# Editing an antibody against a soybean saposin B-type protein

The target is a saposin B-type domain-containing protein from Glycine max, possibly a single domain of it: MSNEIKLIFHHNGKFIQNGNGALEYVDGEFCVWEEVETDLVNVWTPQELCKACRNYVKFVSVCYLVHGIGLQKLENDRDVLSMCQIGLADPKKRSACILIKC

The starting antibody Fv, with each chain numbered sequentially, is: VH: EVQLVESGGGLVKPGGSLRLSCAASGFTFSKAYMNWVRQAPGKGLEWVGRIYSKEFGSPTDYAAPVKGRFTISRDDSKNTLYLQMNSLKSEDTAVYYCTTPPKNSPSANILAYWGQGTLVTVSS VL: QSVLTQPPSVSGAPGQRVTISCTGSSSNIGDGYGVYWYQQLPGTAPKLIIYGNRGRPSGVPDRFSASKSGPSASLAITGLQAEDEADYYCQSGDSSLSGVPVFGTGTKVTVL

Backbone model:
Amino acid sequence: MSNEIKLIFHHNGKFIQNGNGALEYVDGEFCVWEEVETDLVNVWTPQELCKACRNYVKFVSVCYLVHGIGLQKLENDRDVLSMCQIGLADPKKRSACILIKC
Amino acid sequence: EVQLVESGGGLVKPGGSLRLSCAASGFTFSKAYMNWVRQAPGKGLEWVGRIYSKEFGSPTDYAAPVKGRFTISRDDSKNTLYLQMNSLKSEDTAVYYCTTPPKNSPSANILAYWGQGTLVTVSS
Amino acid sequence: QSVLTQPPSVSGAPGQRVTISCTGSSSNIGDGYGVYWYQQLPGTAPKLIIYGNRGRPSGVPDRFSASKSGPSASLAITGLQAEDEADYYCQSGDSSLSGVPVFGTGTKVTVL
Repeated sequence: MSNEIKLIFHHNGKFIQNGNGALEYVDGEFCVWEEVETDLVNVWTPQELCKACRNYVKFVSVCYLVHGIGLQKLENDRDVLSMCQIGLADPKKRSACILIKC
Repeated sequence: EVQLVESGGGLVKPGGSLRLSCAASGFTFSKAYMNWVRQAPGKGLEWVGRIYSKEFGSPTDYAAPVKGRFTISRDDSKNTLYLQMNSLKSEDTAVYYCTTPPKNSPSANILAYWGQGTLVTVSS
Repeated sequence: QSVLTQPPSVSGAPGQRVTISCTGSSSNIGDGYGVYWYQQLPGTAPKLIIYGNRGRPSGVPDRFSASKSGPSASLAITGLQAEDEADYYCQSGDSSLSGVPVFGTGTKVTVL
């Protein structure tokens, strides 16, 4: 319960580089899961989210957003734990954004 | 309190049909993923299939041994999950459980809440 | 069809530690799927006791713990008690089956 975050899943879009060289995710859609215990999140969660959103296609990369830093790759259990820890650290937002490129 | 109650089990001959129901309460059924799991007498657990929530169009997945013979559906107005079983075989004899993930689970695979099960016996 | 392999039985005296192995493959546990553990007491429905690699549902004693390494996982029960006598199943998703769940073969724990 104390380890609950909002998962915001962005899909069906693409990564582009903006005028400052930072990556942006554009032309996508999103789905939201509220109050998700972080113990339920693993490296395969993006595939489960994609299937639930019915926009599942084979995707080549998965990222998560770190506010103030930018997009980070989500490739293993360590990345999942980092994403969840960052999401929990902001008591006002308590969220994680997951983004896929098909 | 989450409650799941299966019904509709019984004795049926091979080739026959049977429809199981699972009455749900204590959670927002329309937002839940739902699963069926079976257990043959004296044997282990076997996943049968699942149905996703209404907001995603309620797509289904099935285990290979039942694909094409079993159909999972839901009636969100009645908080009820169904399993239609056709072309039944002796190897379908089992206790059938409905089960659901924790509230707001991103995964349909986490089987947190279980009913008490209903027995289906397929015998000539 | 994919299956997770468990020993058929393990036993221990009250107060002892027992472990239950769960051996999968590169398409399930080895592919980073969380491993879930279920306890089934005689004549009852299964009960989730471990979710993920580390989490326990409310009301599950901390003498139940789990770990995973590569394609394998393990459930440990310390301070073994008579009420722990049950069947135990592991479960993981499997990427070769589009992420659907696969169960382990089951382990009977006997308290001597």

All structures and outcomes here are computed predictions that no experiment has tested.

## Round 1

What does VH Tyr33→Trp / VH Pro106→Tyr / VL Asp31→Tyr do to the starting design, our first template? VH Tyr33 hydrogen-bonds to target Trp33, Pro106 in CDR-H3 nestles among target Leu7, Val36, Leu40, Thr45 and Leu49, and Asp31 has no lasting contact.

The set is predicted to be very harmful, leaving no reliable binding mode. Tyrosine may overfill the proline's hydrophobic pocket, though the other edits could also contribute.

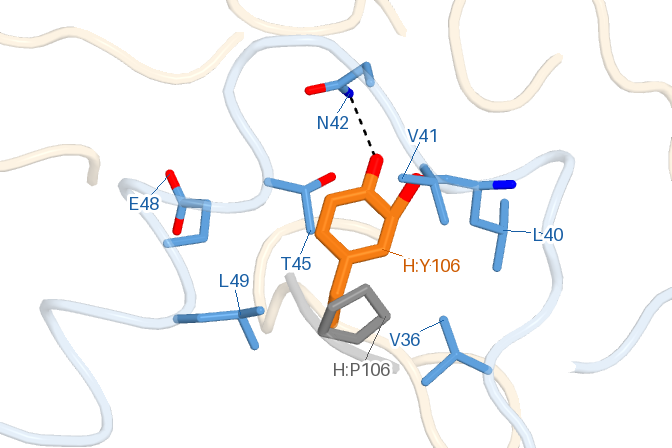
VH Pro106→Tyr near target Val36, Leu40, Thr45 and Leu49, with the old side chain gray, the new one orange and target residues blue. In every panel, a dashed line is a polar contact in that particular model; only those that persist from model to model count as bonds in the text.

## Round 2

How does VH Tyr52→Gly / VL Arg54→Asp fare? Tyr52 in CDR-H2 rests on target Ala52, while Arg54 in CDR-L2 grazes target Thr38, Asp39 and Leu81.

This design is expected to be a much weaker binder and cannot be placed with confidence. Glycine removes a packing surface and aspartate brings negative charge near target Asp39; either could be costly.

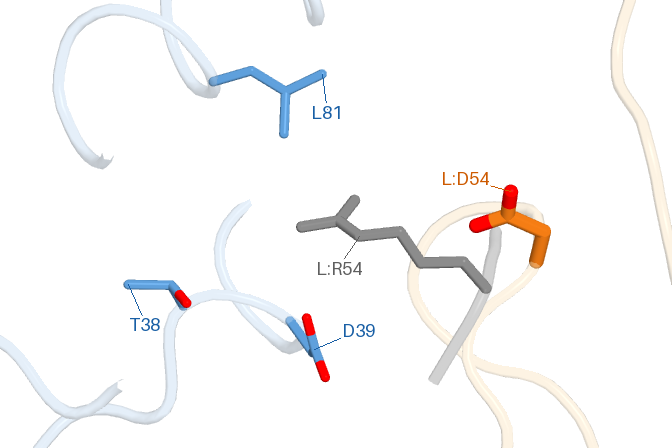
VL Arg54→Asp beside target Thr38, Asp39 and Leu81.

## Round 3

What about VH Tyr52→Val / VH Ile110→Leu / VL Tyr33→Met? Tyr52 lies against target Ala52, Ile110 brushes target Leu40, and VL Tyr33 skims target Trp44 and Gln47.

The edits are predicted to be very harmful, and no dependable complex forms. Valine may be too short to replace the ring at position 52, but its effect is not isolated.

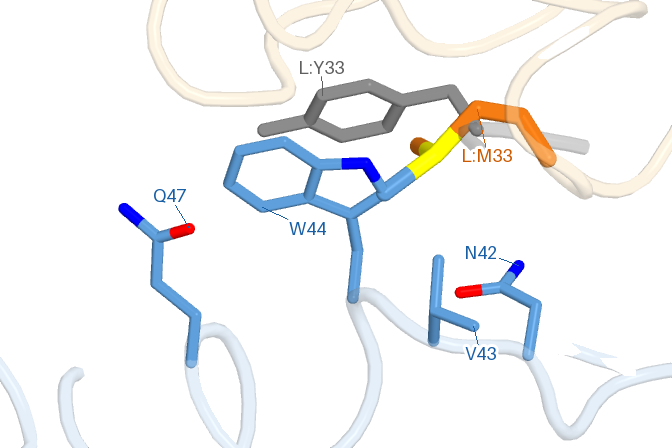
VL Tyr33→Met near target Asn42, Val43, Trp44 and Gln47.

## Round 4

What follows from VH Pro102→Leu / VL Asn53→Thr? Pro102 in CDR-H3 leans on target Leu40, and Asn53 just reaches target Asp77.

A weaker binder is expected. Leu102 still meets Leu40, Thr53 grazes target Asp39, and the VL Gly55 backbone hydrogen-bonds to that aspartate. However, VH Tyr33 and Asn104 lose their hydrogen bonds to target Trp33 and the Glu34 backbone. Perhaps the proline helps hold its loop in shape.

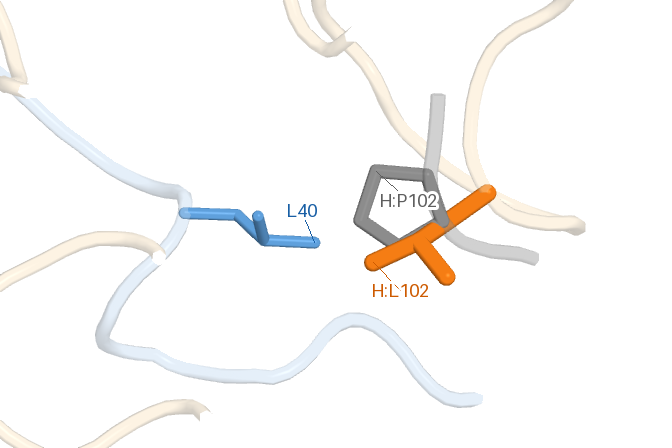
VH Pro102→Leu against target Leu40.

## Round 5

What happens when three serines change, in VH Ser58→Gly / VH Ser107→Gly / VL Ser95→Pro? Only Ser107 has a steady contact, with target Glu48.

The combination is predicted to be very harmful, with no trustworthy placement on the target. Contacts explain little here. Glycine and proline alter backbone freedom, so the loops may change shape.

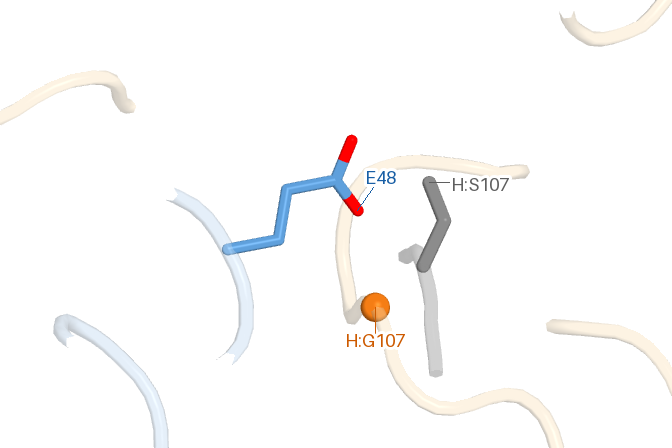
VH Ser107→Gly next to target Glu48.

## Round 6

How does the template respond to VH Tyr52→Ser / VH Asn104→Ala? Tyr52 touches target Ala52, while Asn104 in CDR-H3 lies along target Glu34 and hydrogen-bonds to its backbone.

The result is expected to be a far weaker binder, with an uncertain binding mode. Alanine has no side-chain hydrogen bonding and serine offers little packing surface, so two supports probably go at once.

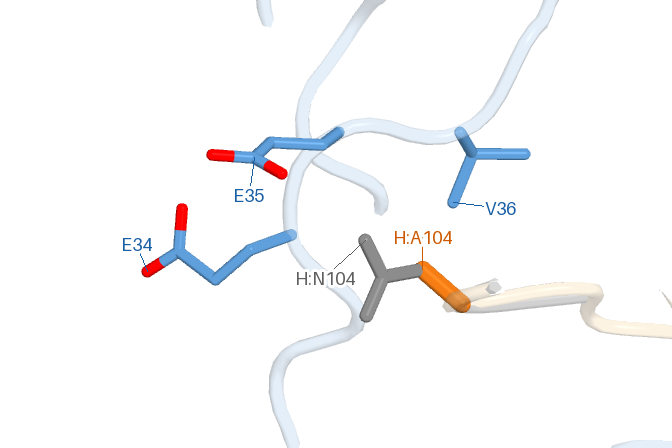
VH Asn104→Ala beside target Glu34, Glu35 and Val36.

## Round 7

What comes of VH Asn104→Tyr / VH Ser105→Val / VL Asp31→Asn? Asn104 holds the target Glu34 backbone, Ser105 brushes target Trp33 and Leu40, and Asp31 has no regular partner.

These edits are predicted to be very harmful, and the antibody finds no convincing position. Tyrosine probably cannot mimic asparagine's short hydrogen bond, and branched valine may crowd the loop tip.

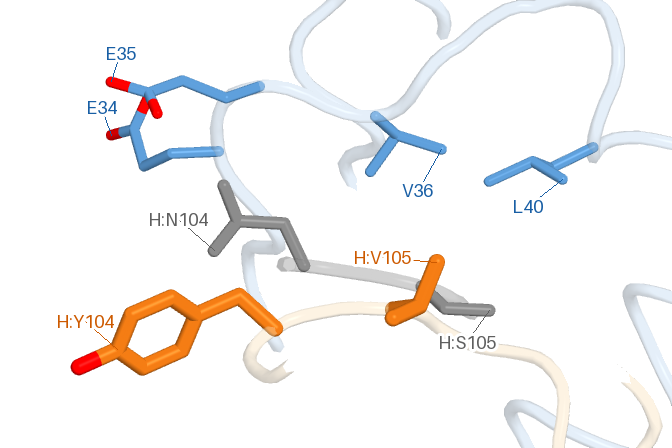
VH Asn104→Tyr / VH Ser105→Val near target Glu34, Glu35, Val36 and Leu40.

## Round 8

Where does VH Ala108→Pro / VH Ile110→Val / VL Arg54→Lys lead? All three old residues touch the target lightly: Ala108 at Glu48, Ile110 at Leu40, and Arg54 at Thr38, Asp39 and Leu81.

The set is predicted to be harmless, with no clear gain, so the template stays. Val110 settles against Leu40, while Pro108 and Lys54 lack steady contacts. VL Lys68 gains a salt bridge to target Asp77 as VH Tyr33 loses its hydrogen bond to target Trp33, and these changes may cancel.

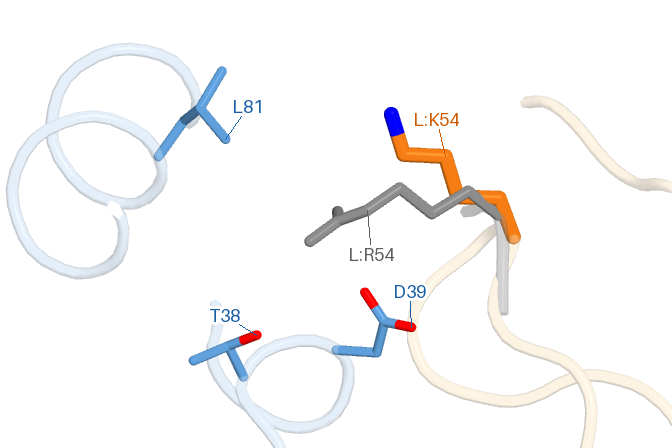
VL Arg54→Lys beside target Thr38, Asp39 and Leu81.

## Round 9

How much do three tyrosines matter in VL Tyr33→Phe / VL Tyr36→Ile / VL Tyr51→Met? Tyr33 skims target Trp44 and Gln47, Tyr36 grazes target Asn42, and framework Tyr51 presses against target Asp39 and Leu40.

Predicted binding is about unchanged, and the template is kept. Phe33 now lies against Trp44, Ile36 loses touch, and Met51 only brushes its partners. Better hydrophobic contact at Trp44 may offset the looser fit elsewhere.

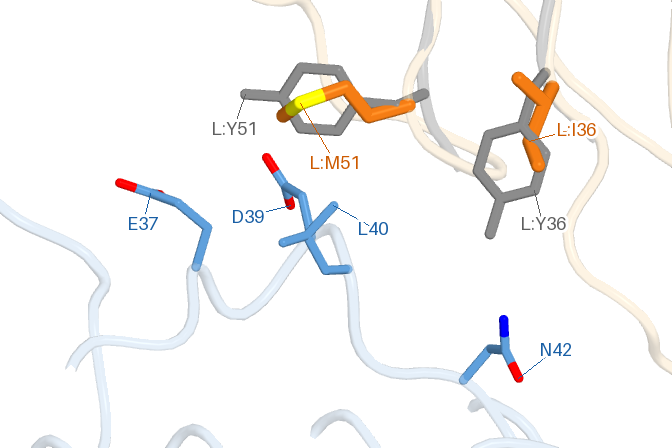
VL Tyr51→Met / VL Tyr36→Ile near target Glu37, Asp39, Leu40 and Asn42.

## Round 10

What is the effect of VH Asn104→His / VL Gly34→Ile / VL Tyr51→Leu? Asn104 bonds to the target Glu34 backbone, Gly34 has no lasting contact, and Tyr51 covers target Asp39 and Leu40.

The design is expected to be a weaker binder. His104 rests on target Glu35 without the hydrogen bond, and Leu51 scarcely reaches Leu40. New contacts from Ile34 to target Asn42 and from VL Arg54 to Asp39 apparently fail to compensate.

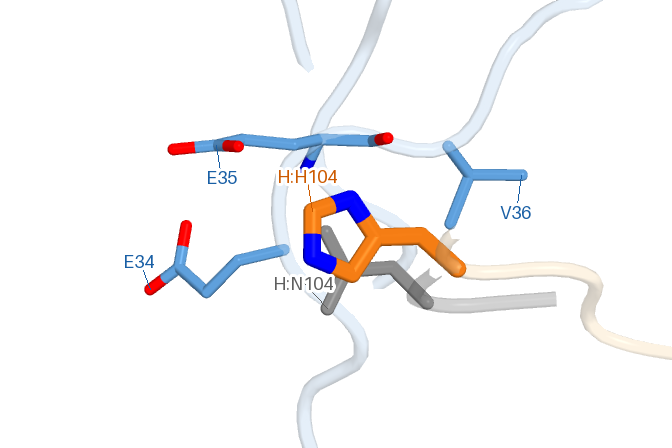
VH Asn104→His beside target Glu34, Glu35 and Val36.

## Round 11

What if two CDR-H2 rings are replaced, in VH Tyr52→Met / VH Phe56→Asn? Both touch target Ala52, and Phe56 also lies against target Trp33 and Cys53.

The pair is predicted to be harmful. Met52 makes no steady contact and Asn56 only grazes Ala52. VH Tyr33 loses its hydrogen bond to target Trp33, VH Asp61 its salt bridge to target Lys51, and VH Asn104 its packing against target Glu34, suggesting that VH loosens more widely.

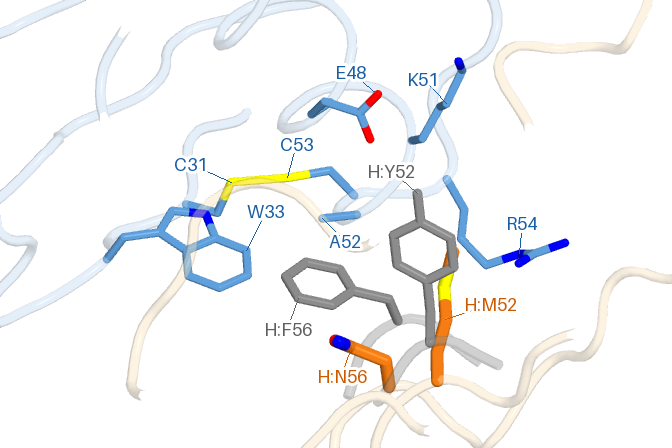
VH Phe56→Asn / VH Tyr52→Met near target Trp33, Lys51, Ala52 and Cys53.

## Round 12

What does VH Pro106→Arg / VL Tyr33→Gln bring? Pro106 occupies the pocket of target Leu7, Val36, Leu40, Thr45 and Leu49, while VL Tyr33 lightly touches target Trp44 and Gln47.

A much weaker binder is expected, with no credible complex. Arginine could in principle pair with nearby target Glu48, but a long, charged side chain probably suits this hydrophobic pocket poorly. The glutamine's share is unknown.

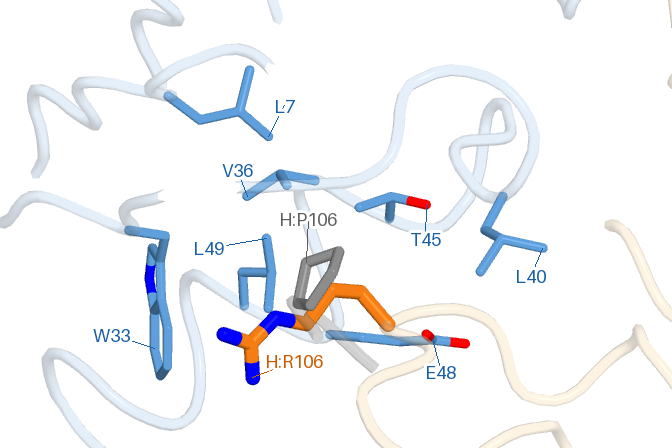
VH Pro106→Arg among target Leu7, Trp33, Val36, Leu40, Glu48 and Leu49.

## Round 13

How does VH Tyr52→Asn / VH Phe56→Gln / VL Arg54→Gly turn out? The two rings meet target Ala52, Phe56 also meets target Trp33 and Cys53, and VL Arg54 skirts target Thr38, Asp39 and Leu81.

The edits are predicted to be harmful. None of the new residues keeps a steady contact, and the links from VH Tyr33 to target Trp33 and VH Asp61 to target Lys51 disappear. Polar amides seem poor substitutes on this largely nonpolar patch.

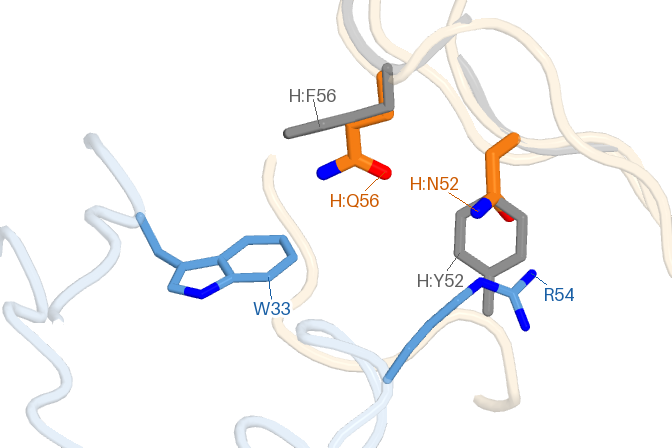
VH Phe56→Gln / VH Tyr52→Asn with target Trp33 and Arg54, the old binder overlaid on the new pose.

## Round 14

What happens with VH Ser53→Phe / VL Tyr51→Gln? Ser53 in CDR-H2 has no regular contact, and Tyr51 sits against target Asp39 and Leu40.

This design is expected to be a stronger binder and becomes the template. Gln51 keeps the Leu40 contact, while Phe53 has no steady partner. VH Tyr33 trades its hydrogen bond to target Trp33 for contact with target Ala52, VH Pro106 trades Leu40 for Trp33, and the VL Asp31 backbone bonds to target Gln47. The benefit may come from this resettling, and neither edit can claim it alone.

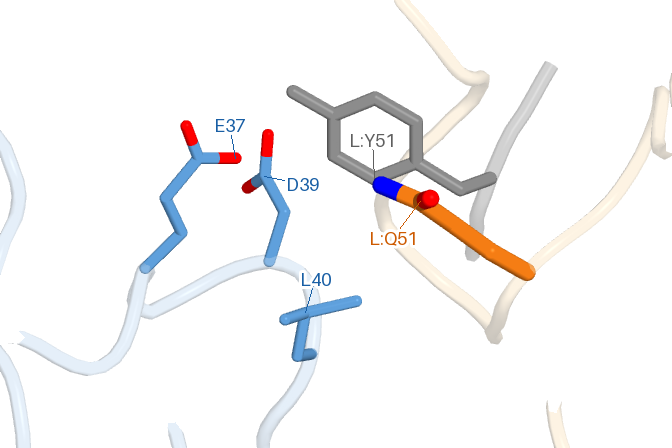
VL Tyr51→Gln beside target Glu37, Asp39 and Leu40.

## Round 15

How does this template take VH Pro106→Val / VL Gln51→Leu / VL Gly55→Arg? Pro106 contacts target Leu7, Trp33, Val36, Thr45 and Leu49, Gln51 leans on target Leu40, and Gly55 brushes target Asp39.

The set is predicted to be very harmful, leaving no reliable pose. Valine is small and hydrophobic, so the pocket may need proline's ring and backbone constraint too, although the VL edits could share the blame.

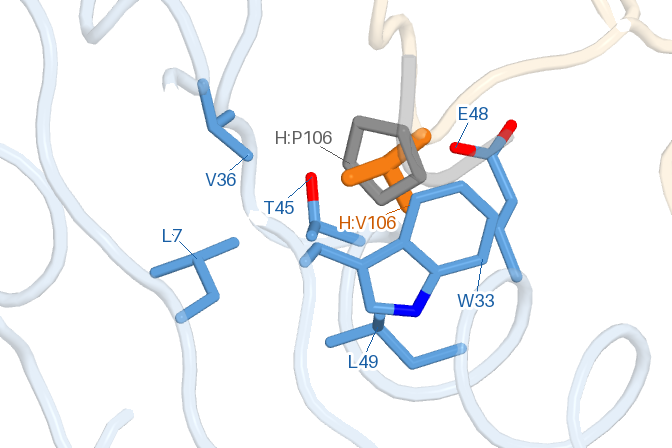
VH Pro106→Val among target Leu7, Trp33, Val36, Thr45 and Leu49.

## Round 16

What results from VH Phe56→Ala / VL Asp31→Ala / VL Tyr33→Leu? Phe56 covers target Trp33, Ala52 and Cys53. In CDR-L1, Asp31 makes a backbone hydrogen bond to target Gln47 and a salt bridge to target Lys58, while Tyr33 rests on target Gln47 and Glu48.

A stronger binder is expected, and all three edits enter the template. The pose shifts: Ala56 meets Ala52, Ala31 grazes target Val43, and Leu33 lies against target Trp44 with its backbone bonded to target Asn42. VH Phe53, Glu55 and Pro59 now engage target Ala52, Arg54 and Lys51, respectively. VH Tyr33 and Pro106 loosen from Ala52 and Trp33, and VH Asn104 loses a hydrogen bond to the target Glu35 backbone. Smaller side chains may let both chains reseat.

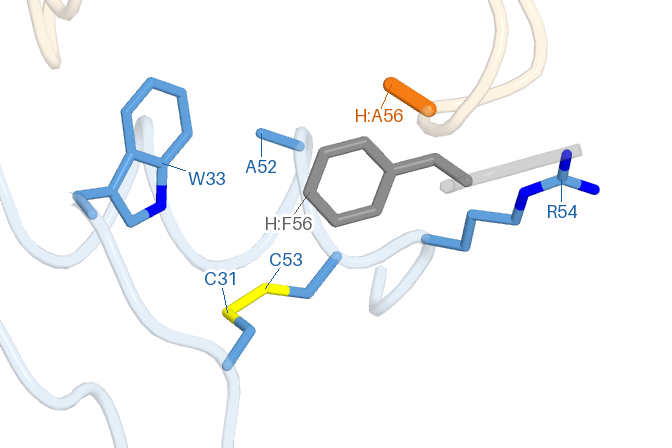
VH Phe56→Ala near target Trp33, Ala52, Cys53 and Arg54.

## Round 17

What does VH Ser107→Gly / VH Ala108→Pro / VL Ser98→Gly do here? Ser107 hydrogen-bonds to target Glu48, Ala108 brushes that glutamate, and Ser98 in CDR-L3 skims target Trp44.

The edits are predicted to be helpful and are carried forward. Both glycines touch their partners only lightly, but Pro108 presses against Glu48, and VH Tyr52 leaves target Ala52 to hydrogen-bond with Glu48. The glycine-proline pair may reshape the loop favorably. Both VH edits appeared earlier in sets that brought no gain, so context seems to matter.

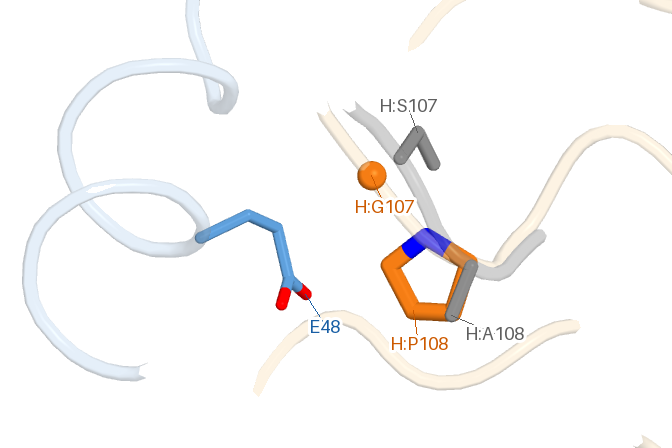
VH Ala108→Pro / VH Ser107→Gly beside target Glu48.

## Round 18

How does VH Tyr33→Trp / VH Ser105→Gly fare? VH Tyr33 in CDR-H1 now only grazes target Trp33 and Ala52, and Ser105 brushes target Trp33 and Leu40.

The pair is predicted to be very harmful, with no dependable binding mode. Such light contacts do not explain the loss. Tryptophan, also present in round 1, may be too bulky, or glycine may loosen the loop beside Pro106.

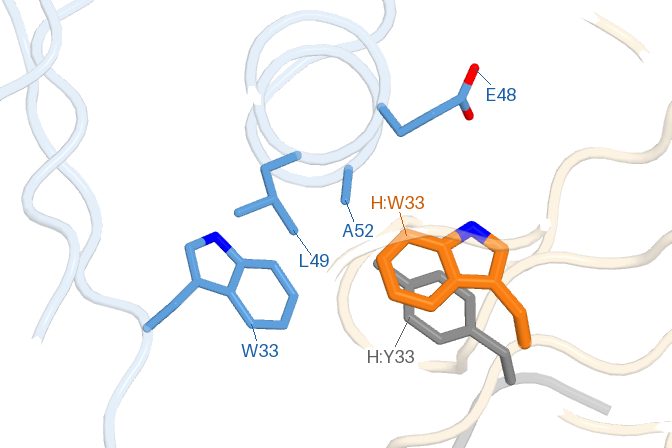
VH Tyr33→Trp near target Trp33, Glu48, Leu49 and Ala52.

## What this target wants

The best design combines the edits of rounds 14, 16 and 17. It has a confidently modelled interface and is expected to be a much stronger binder than the start: VH: EVQLVESGGGLVKPGGSLRLSCAASGFTFSKAYMNWVRQAPGKGLEWVGRIYFKEAGSPTDYAAPVKGRFTISRDDSKNTLYLQMNSLKSEDTAVYYCTTPPKNSPGPNILAYWGQGTLVTVSS VL: QSVLTQPPSVSGAPGQRVTISCTGSSSNIGAGLGVYWYQQLPGTAPKLIIQGNRGRPSGVPDRFSASKSGPSASLAITGLQAEDEADYYCQSGDSSLGGVPVFGTGTKVTVL

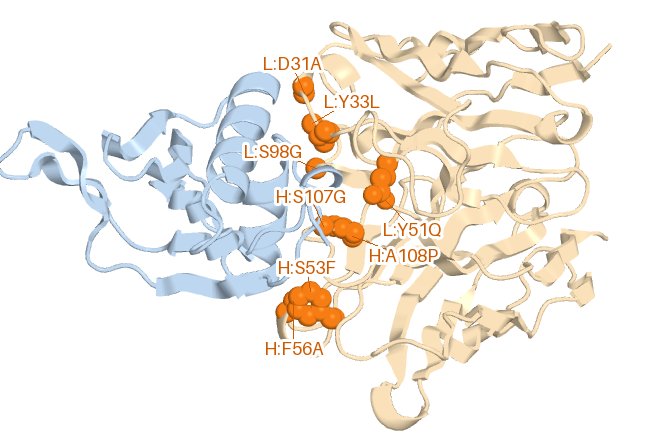
The final complex, with the target pale blue, the binder pale orange and side chains that differ from the start as orange spheres.

The predictions favor a compact, rigid proline at VH 106, against target Val36, Leu40 and Thr45, and asparagine at VH 104 to hydrogen-bond with the target Glu34 backbone. Target Leu40 also takes packing from VH Ile110 and VL Gln51, whose amide bonds to target Glu37.

Along the target's helix, Glu48 is met by the hydroxyl of VH Tyr52, the positive charge of VH Arg50 and the ring of VH Pro108. Target Lys51 pairs with VH Asp61 and rests against VH Tyr52 and Pro59, though it remains near the like charge of Arg50. Target Ala52 suits nonpolar partners such as VH Phe53 and Ala56. On the VL side, Leu33 and Ser95 flank target Trp44, the CDR-L1 backbone bonds to target Asn42 and Val43, and Lys68 pairs with target Asp77.

The predictions disfavor replacing VH Tyr52, Asn104 or Pro106, and placing tryptophan at VH 33, amides at VH 56 or leucine at VL 51. Every such edit came with others, so the firmest warnings are at VH 52, 104 and 106, where varied replacements all accompany weaker predicted binding.